User: What chemical problem does this site on bacterial elongation factor G pose for an antibody Fv?

The target, possibly a single domain of the protein: MLESEADACLLEPVMKVEVVTPESCMGDVMGDLNRRRGVVLGMDDIPSGKVIRAEVPLGEMFGYATDVRSLSQGRASYAMEFEKYAEAPSSVADAIINKEY

The starting design: VH: EVQLVESGGGLVQPGGSLRLSCAASGFTSIINWDHWVRQAPGKGLEWVASIIPAVEATSYADSVKGRFTISADTSKNTAYLQMNSLRAEDTAVYYCARILNGALPYWGQGTLVTVSS VL: DIQMTQSPSSLSASVGDRVTITCRASQSIKKVLAWYQQKPGKAPKLLIYSASRLASGVPSRFSGSRSGTDFTLTISSLQPEDFATYYCQQIMYPPFTFGQGTKVEIK

In silico complex, binder last:
């Protein structure tokens, strides 16, 4: 059963995202990451503000540079890299997987 | 219909530089995730680098980190591999490839890079 | 990094033989494993993705299976065009490592 269901599951790339933001913008940045199906893993203090670390599906990160700039009044920066594939929820599988072919 | 074409390979001395290009055509994918894979003569396949142009996410093999830079120009549907501080062990055929569903179904023909005195 | 250990390194077989090639991951990669065929002077060709799914246009004599971290490529009845080198690759975690390859030669 589990092997059969796992073989039928669609996989999506998940990104490791770090956002550096002023403390005053932290709540809006975290809220936006959550709306993108992000899982916030933690936050750290640094002299310039906060570092937010999250895992976010790649398909939810399009347009992020513009959106995070707007949320932070241009004061946030971010970096992201591929972390892993993960099982996609069935509710979003067709929307995030390229079926053009 | 879909096609990847590498170019820019050639002969270069150790310590030199080359820039490889991977021109893509016919793709309609929402996600473009470009990879470079190399193969030294008589040897197996080695993954080198990847980029997701839409979010500018890159990753590199340890053997090339700090020396190679992957980039993309989405207006030209082209990925690039800038190779600096080249070494003899970088001699290989360099393929570009594109990912789909956790595999590489699309490959170019390869371009040969030879690093020798 | 995840090591992909492929065996055998080479094998000799006759047309019609059943051929089995194995690949072992040093840690779990779930099902995120691909198999490729490569002929001399050519780019690799995808055969199997997600451990067991046949790529478009690949003959049904090719199949893939998984048991934990052990993966198998099977050619049920070897054909003349199947003499090539075969590679596995994991794409679960970077760096996206390949097995060392298995050369299938005519006996």
């Amino acid at each position: 059963m589990l092997e059969s269901e796992a073989d039928a599951c669609l996989l999506e790339p998940v990104m490791k995202v770090e956002v550096v933001t002023p403390e005053s913008c932290m709540g809006d940045v975290m809220g936006d990451l959550n709306r993108r199906r992000g899982v916030v893993l933690g936050m750290d203090d640094i002299p310039s503000g906060k570092v937010i670390r999250a895992e976010v599906p790649l398909g939810e990160m399009f347009g992020y540079a513009t959106d995070v700039r707007s949320l932070s009044q241009g004061r946030a920066s971010y970096a992201m890299e591929f972390e892993k594939y993960a099982e996609a929820p069935s509710s979003v599988a067709d929307a995030i997987i390229n079926k053009e072919y | 219909e879909v096609q990847l074409v590498e170019s820019g390979g050639g002969l270069v001395q150790p310590g030199g530089s080359l820039r490889l290009s991977c021109a893509a055509s016919g793709f309609t994918s929402i996600i473009n995730w470009d990879h470079w894979v190399r193969q030294a003569p008589g040897k197996g396949l080695e993954w080198v680098a990847s980029i997701i142009p839409a979010v500018e996410a890159t990753s590199y093999a340890d053997s090339v980190k700090g020396r190679f830079t992957i980039s993309a120009d989405t207006s030209k549907n082209t990925a690039y591999l800038q190779m600096n501080s080249l070494r003899a062990e970088d001699t290989a055929v360099y393929y570009c490839a594109r990912i789909l569903n956790g595999a590489l179904p699309y490959w170019g023909q390869g371009t040969l890079v030879t690093v020798s005195s | 990094d995840i090591q992909m250990t492929q065996s055998p390194s080479s094998l000799s077989a006759s047309v019609g033989d059943r051929v089995t090639i194995t690949c072992r991951a040093s840690q779990s990669i779930k099902k995120v494993l691909a198999w490729y065929q490569q002929k001399p002077g050519k780019a690799p060709k995808l055969l199997i993705y997600s451990a067991s799914r046949l790529a478009s246009g690949v003959p049904s004599r090719f199949s893939g299976s998984r048991s934990g971290t052990d993966f198998t490529l099977t050619i049920s009845s070897l054909q003349p065009e199947d003499f090539a080198t075969y590679y596995c690759q994991q794409i679960m975690y970077p760096p996206f490592t390949f097995g060392q390859g298995t050369k299938v030669e005519i006996k």

Advisor: Its strands and helices expose aromatic and aliphatic side chains among charged ones. A binder has to cover the greasy surface without stranding polar groups away from water. All structures and binding effects here are computed, and none are measured. Numbering runs sequentially along each chain, not by an antibody scheme. Binder residues carry VH or VL, and each mutant is built on and compared with the running best.

User: VH I99 and VL V32 both rest against target Y85. Is VH I99M + VL V32Y bad news for binding?

Advisor: Yes, predicted binding suffers badly. The mutant has no reliable pose, so its contacts are unknown. Tyrosine may crowd the space beside Y85, but neither substitution can be blamed separately.

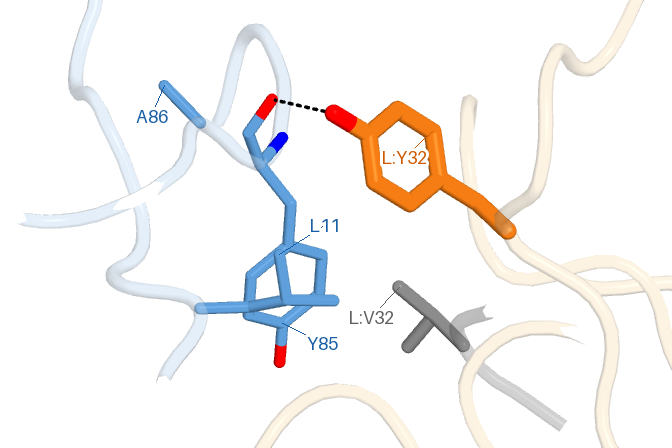
VL V32Y near target L11, Y85 and A86, with the old side chain gray, the new one orange and target residues blue. These views use one predicted model apiece and draw its polar contacts as dashes; the discussion ignores those that don't recur across predictions.

User: Say whether VH I99E alone, replacing that isoleucine against target Y85, raises binding.

Advisor: It doesn't; predicted binding falls steeply, again without a trustworthy pose. A carboxylate probably costs too much to pull out of water in this nonpolar spot. The starting design remains the running best.

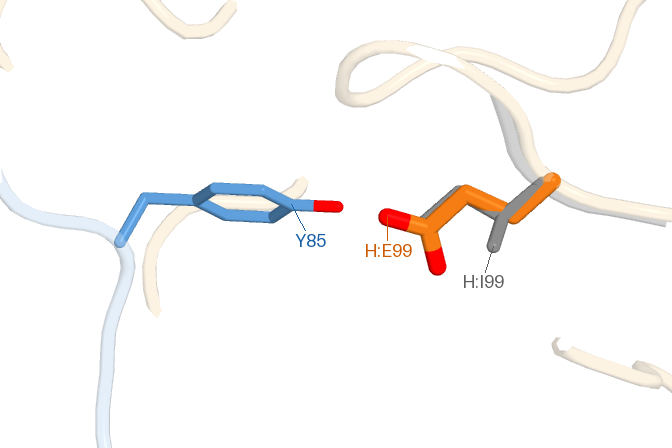
VH I99E beside target Y85, with the mutant laid onto the earlier design's pose.

User: VL K30 has no lasting target contact, and VL P94 lies against target F82. Does the binder bind better with VL K30R + VL P94S?

Advisor: Yes, better in the prediction, and this becomes the running best. VL R30 forms a salt bridge with target E87. VL S94 keeps the F82 contact and adds a backbone-to-backbone hydrogen bond with target E83, plausibly because serine has the amide hydrogen that proline lacks. The pose also shifts, bringing VH S29, I31 and V55 against target E100, Y101 and F62, respectively. The credit belongs to the pair.

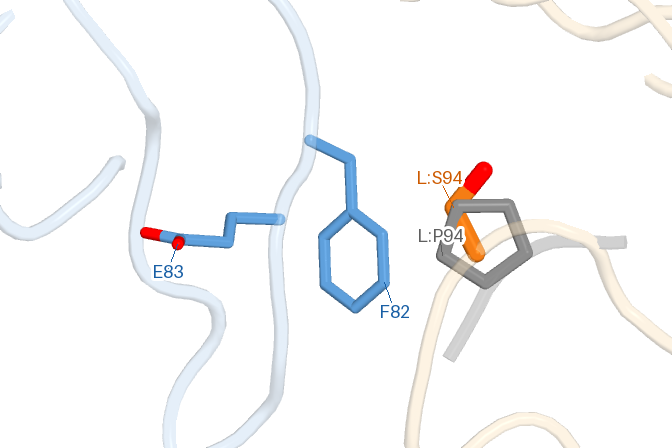
VL P94S with target F82 and E83.

User: VH S29 now packs against and hydrogen-bonds to target E100, while VL I91 grazes target F82 and Y85. Is it true that VH S29P + VL I91L would leave binding unaffected?

Advisor: Yes, it is predicted to be essentially unaffected. The proline has no stable target contact, and the leucine grazes the same rings. The bonds to E100 seem to be worth little. Neither substitution is kept.

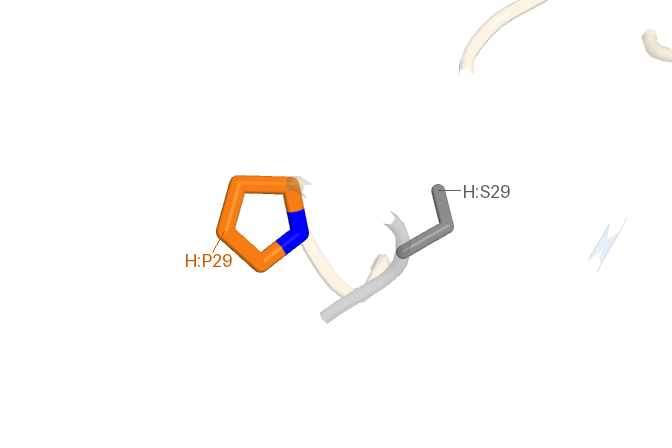
VH S29P, with the old binder laid onto the new pose and no target residue close enough to draw.

User: VL K31 leans on target D7 and hydrogen-bonds to its backbone. Is VL K31Y bad news?

Advisor: No, good news: predicted binding rises, making this the running best. The tyrosine hydrogen-bonds to the backbone of target L2, E3 and C9 and packs against L2, E3, S4, D7 and L11. VL R30 also gains a salt bridge with D7. A broad ring with a polar tip probably covers this stretch better than a flexible lysine.

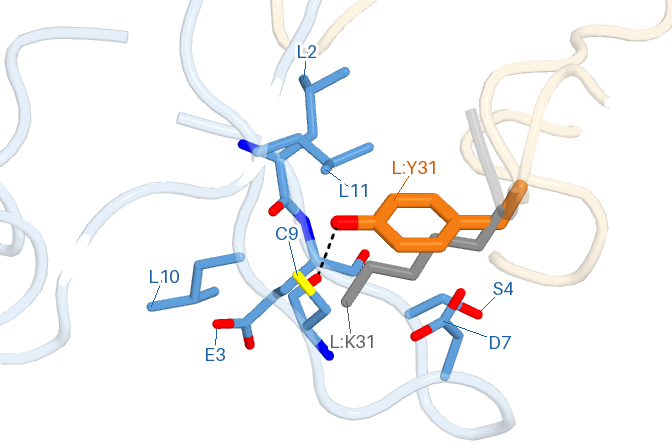
VL K31Y among target L2, E3, S4, D7, C9 and L11.

User: In this design VH S29 has no consistent target contact. Say whether VH S29G raises binding.

Advisor: It doesn't; computed binding is flat. Glycine makes no stable contact either, suggesting, as proline does, that this side chain matters little. Serine stays.

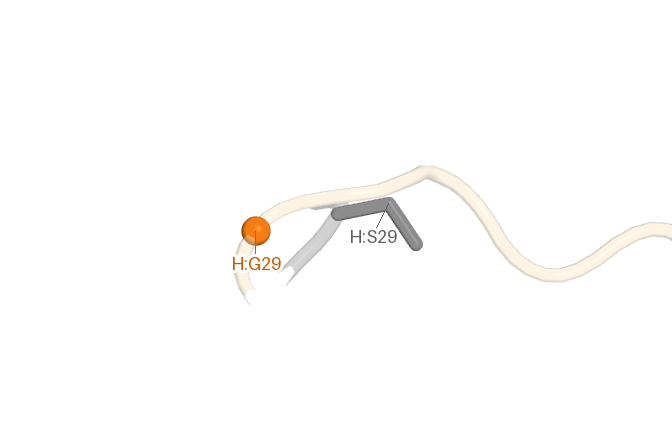
VH S29G, with no target residue near enough to draw.

User: VH S59 brushes target E81 and F82, and VL V32 sits against target L2 and Y85. Does the binder do better with VH S59T + VL V32A?

Advisor: No, it is predicted to bind much worse. The threonine has no dependable contact, and the alanine only skims target L11. VH I31, A54 and V55 leave target F62, although VH I30 reaches it and VH W33 meets Y85. Shrinking the valine may leave a gap that unsettles the fit, but the threonine could also contribute. The pair is dropped.

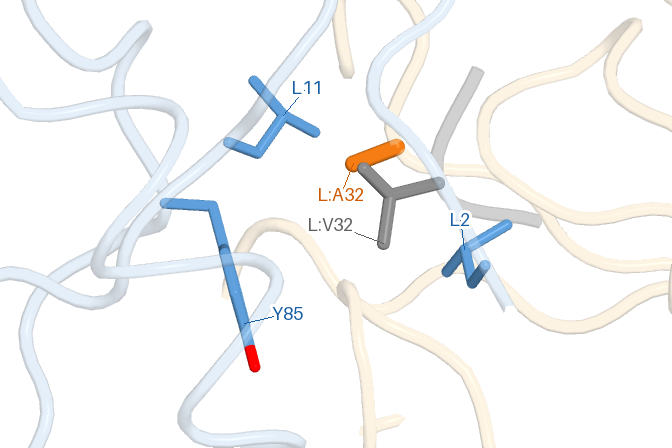
VL V32A with target L2, L11 and Y85.

User: VH W33 covers target P13 and F82. Is it true that VH W33F would leave binding unaffected?

Advisor: No, predicted binding drops sharply, so tryptophan stays. Phenylalanine keeps F82 but loses P13. Farther off, VL R30 and R66 lose their salt bridges with target D7, and VL Y31 loses its bond to the C9 backbone. The larger indole likely spans both target residues and helps seat the whole Fv.

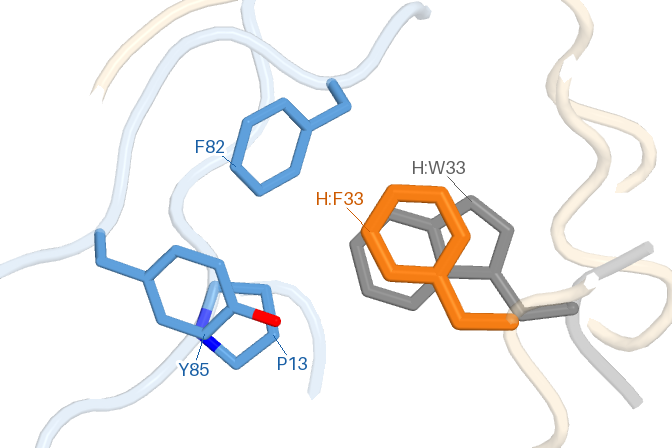
VH W33F with target P13, F82 and Y85.

User: VH I99 now only grazes target Y85. Is VH I99E bad news in this setting?

Advisor: Yes, predicted binding again suffers heavily, and no reliable pose emerges. So light a contact hardly explains the loss. The isoleucine may support the CDR-H3 loop, or its surroundings may reject a negative charge. It stays.

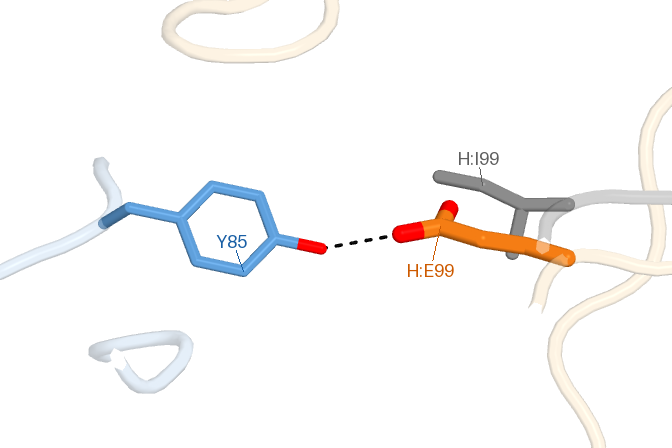
VH I99E next to target Y85.

User: VL M92 packs against target Y85 and shares a backbone hydrogen bond with it, while VL F96 touches target F82. Say whether VL M92P + VL F96Q raises binding.

Advisor: It doesn't; it greatly lowers predicted binding and is discarded. Proline retains both interactions with Y85, but glutamine loses hold of F82. VH S59 gains a bond to the F82 backbone, while VL R30, Y31 and V32 lose contacts with target L11, C9 and Y85, respectively. Losing the aromatic partner of F82 is a plausible cause, though proline could also strain the loop.

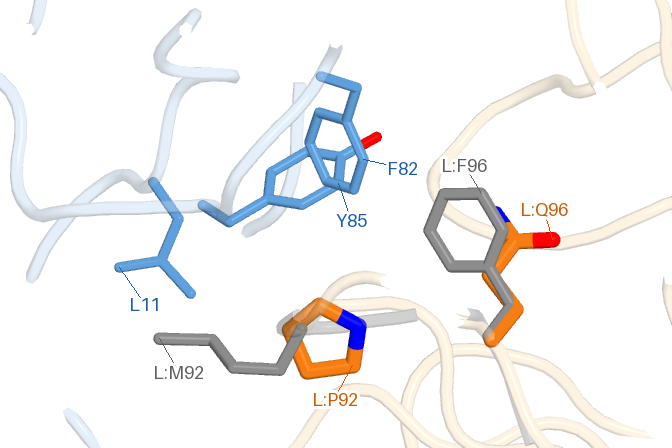
VL M92P + VL F96Q with target L11, F82 and Y85.

User: VH I31 rests on target F62 and Y101. Does the binder bind better with VH I31V?

Advisor: No, about the same in the prediction. Valine keeps F62 and gives up Y101, so the shorter branched side chain seems sufficient here. The running best keeps isoleucine.

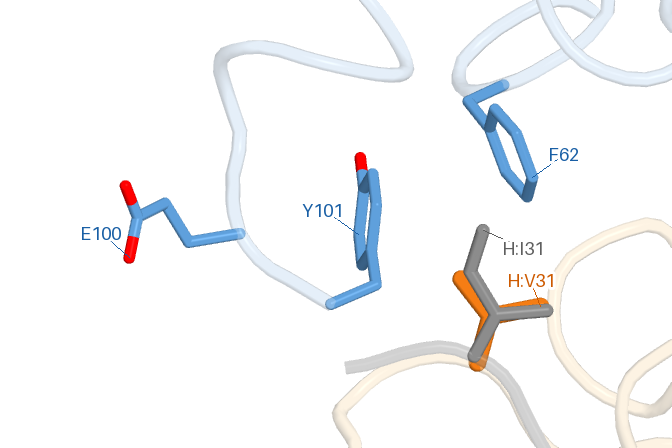
VH I31V with target F62, E100 and Y101.

User: VL R53 skims target E3, S4 and E5. Is it true that VL R53P would leave binding unaffected?

Advisor: Yes, the expected binding is essentially unchanged, and the substitution is not kept. Proline makes no lasting contact. Despite the nearby glutamates, the arginine is probably too loosely engaged to contribute much.

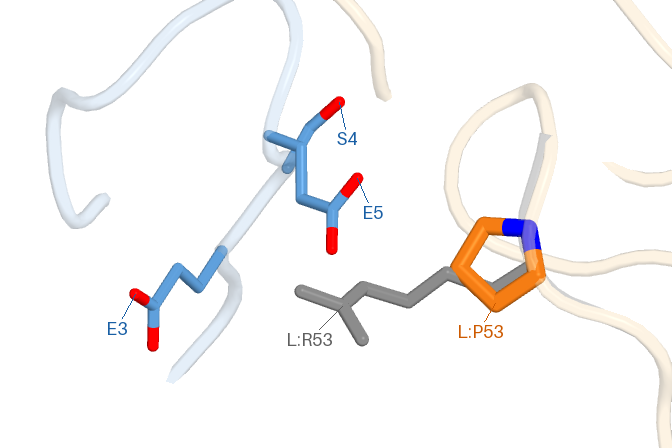
VL R53P near target E3, S4 and E5.

User: VH S59 lightly touches target E81 and F82. VL Y31 hydrogen-bonds to the backbone of target L2, E3 and C9 and packs along that stretch and L11. Is VH S59E + VL Y31N bad news?

Advisor: Yes, predicted binding suffers severely, and the pair is dropped. The glutamate packs against F82 and bonds to its backbone, but sits near the like charge of E81. The asparagine merely brushes C9 and L11, and VL R30 loses target D7 and L11. Contacts also rearrange around target L58, F62 and Y85. Charge repulsion and the missing ring are both plausible causes, and this mutant cannot separate them.

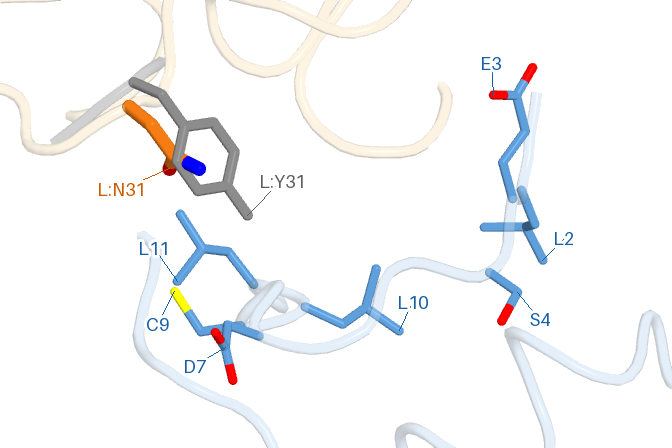
VL Y31N with target L2, E3, D7, C9 and L11.

User: VH G102 makes only glancing contact with target L2 and Y85. Say whether VH G102K raises binding.

Advisor: It does, by a large predicted margin, and this becomes the running best. The lysine hydrogen-bonds to the backbone of target L11 and packs against L11, Y85 and Y101. VH I30 also settles against target I96, I97 and Y101. Lysine's long hydrocarbon stem likely fills space that glycine leaves empty, while its amine can satisfy a backbone carbonyl.

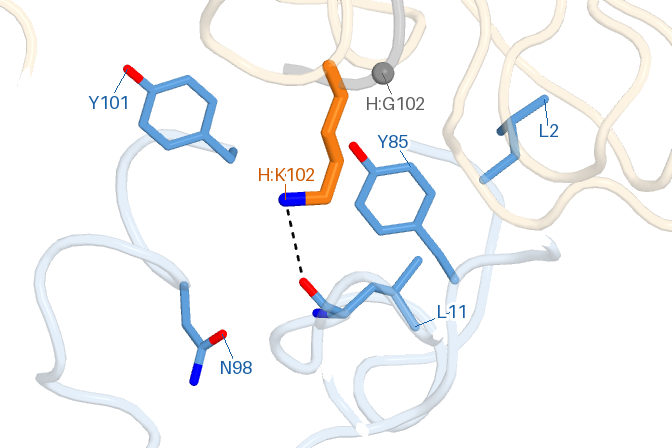
VH G102K with target L2, L11, Y85, N98 and Y101.

User: VL Y93 lies along target K84. Does the binder bind better with VL Y93H?

Advisor: No, modelled binding is about the same. Histidine also lies along K84, and VH K102 gains a bond to the backbone of target Y101 without evident benefit. Either ring seems able to cover the lysine's stem. Tyrosine stays.

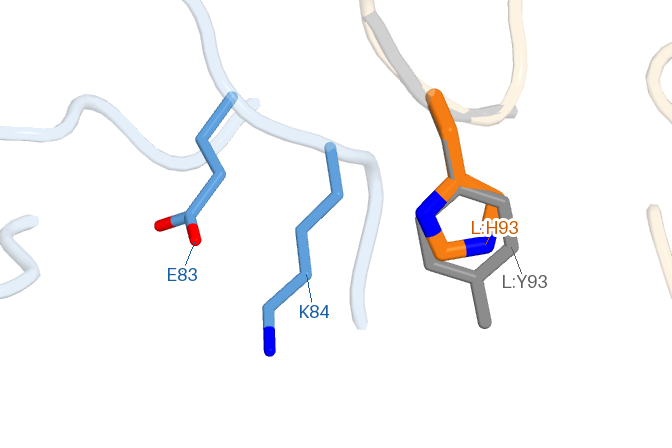
VL Y93H with target E83 and K84.

User: VL I91 now packs against target Y85. Is it true that VL I91L alone would leave binding unaffected?

Advisor: Yes, essentially unaffected in the prediction. Leucine only brushes target F82 and Y85, while VL R30 loses a bond to the target A6 backbone and VL S94 loses its packing against target E83. As in the earlier pair, the two isomers appear interchangeable. The running best stands.

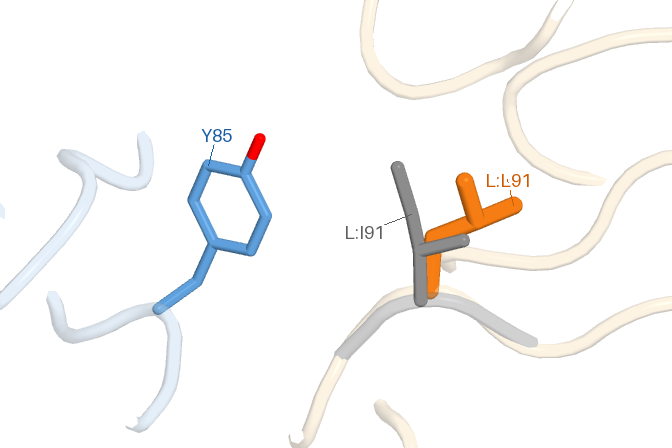
VL I91L beside target Y85.

User: VH T58 shares a backbone hydrogen bond with target M80. Is VH T58A bad news?

Advisor: No, the prediction is neutral. Alanine just skims target M80 and E81, without that bond, and VL I91 and M92 lose contact with target Y85 and L11, respectively. The contacts do not explain why this costs so little. Threonine stays.

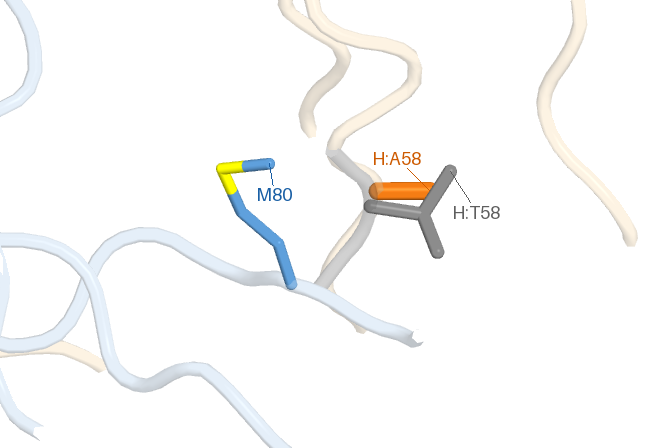
VH T58A next to target M80.

User: VL R30 bonds to the backbone of target A6, packs against L11 and forms a salt bridge with E87. Say whether VL R30S raises binding.

Advisor: It doesn't; predicted binding is flat, and arginine stays. Serine only grazes L11, while VL Y31 loses a bond to the L11 backbone and VL I91 leaves target Y85. Water may compete well enough with the salt bridge to make it dispensable. That hints that VL P94S drives the earlier paired gain, although it is never tested alone.

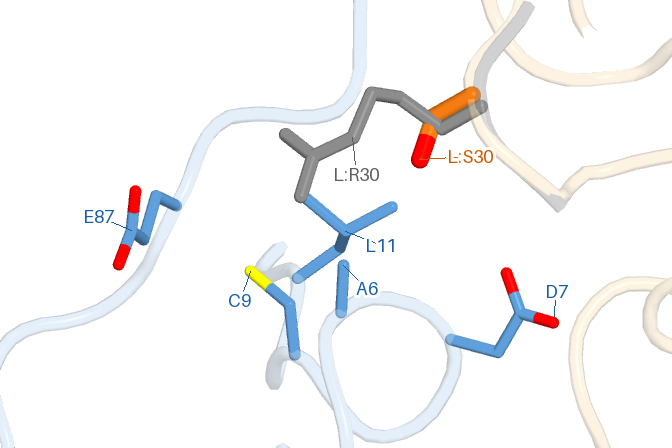
VL R30S with target A6, D7, C9, L11 and E87.

User: Which design comes out best overall?

Advisor: The one carrying VH G102K + VL K30R + VL K31Y + VL P94S. It is predicted to bind far better than the start, with a confidently modelled interface.

Its sequence: VH: EVQLVESGGGLVQPGGSLRLSCAASGFTSIINWDHWVRQAPGKGLEWVASIIPAVEATSYADSVKGRFTISADTSKNTAYLQMNSLRAEDTAVYYCARILNKALPYWGQGTLVTVSS VL: DIQMTQSPSSLSASVGDRVTITCRASQSIRYVLAWYQQKPGKAPKLLIYSASRLASGVPSRFSGSRSGTDFTLTISSLQPEDFATYYCQQIMYSPFTFGQGTKVEIK

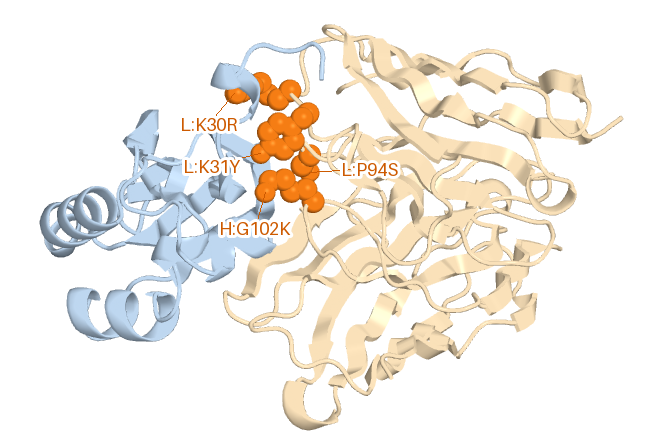
The whole final complex, with the target pale blue, the binder pale orange and side chains that differ from the start as orange spheres.

User: What does this target want from a binder?

Advisor: The predictions favor close packing around its aromatic residues, together with hydrogen bonds to its backbone. The clearest preferences are tryptophan at VH 33 across target P13 and F82, tyrosine at VL 31 along target D7 to L11, and lysine at VH 102 reaching target L11, Y85 and Y101. VH 99 does best with nonpolar isoleucine.

Paired substitutions give less certain support for valine at VL 32, phenylalanine at VL 96 against target F82, and serine at VL 94, whose backbone pairs with target E83. Nonpolar VH I30, I31, I52, A54 and V55 cover the patch around target L58, F62 and I97, though only VH 31 is varied. VH 29 and 58 and VL 30, 53, 91 and 93 tolerate the substitutions tried, so even a salt bridge need not add much.

The predictions argue against a negative charge at VH 99 and a smaller ring at VH 33. More tentatively, they disfavor resizing VL 32, placing an acid at VH 59 beside target E81, or trading the rings at VL 31 and 96 for polar amides.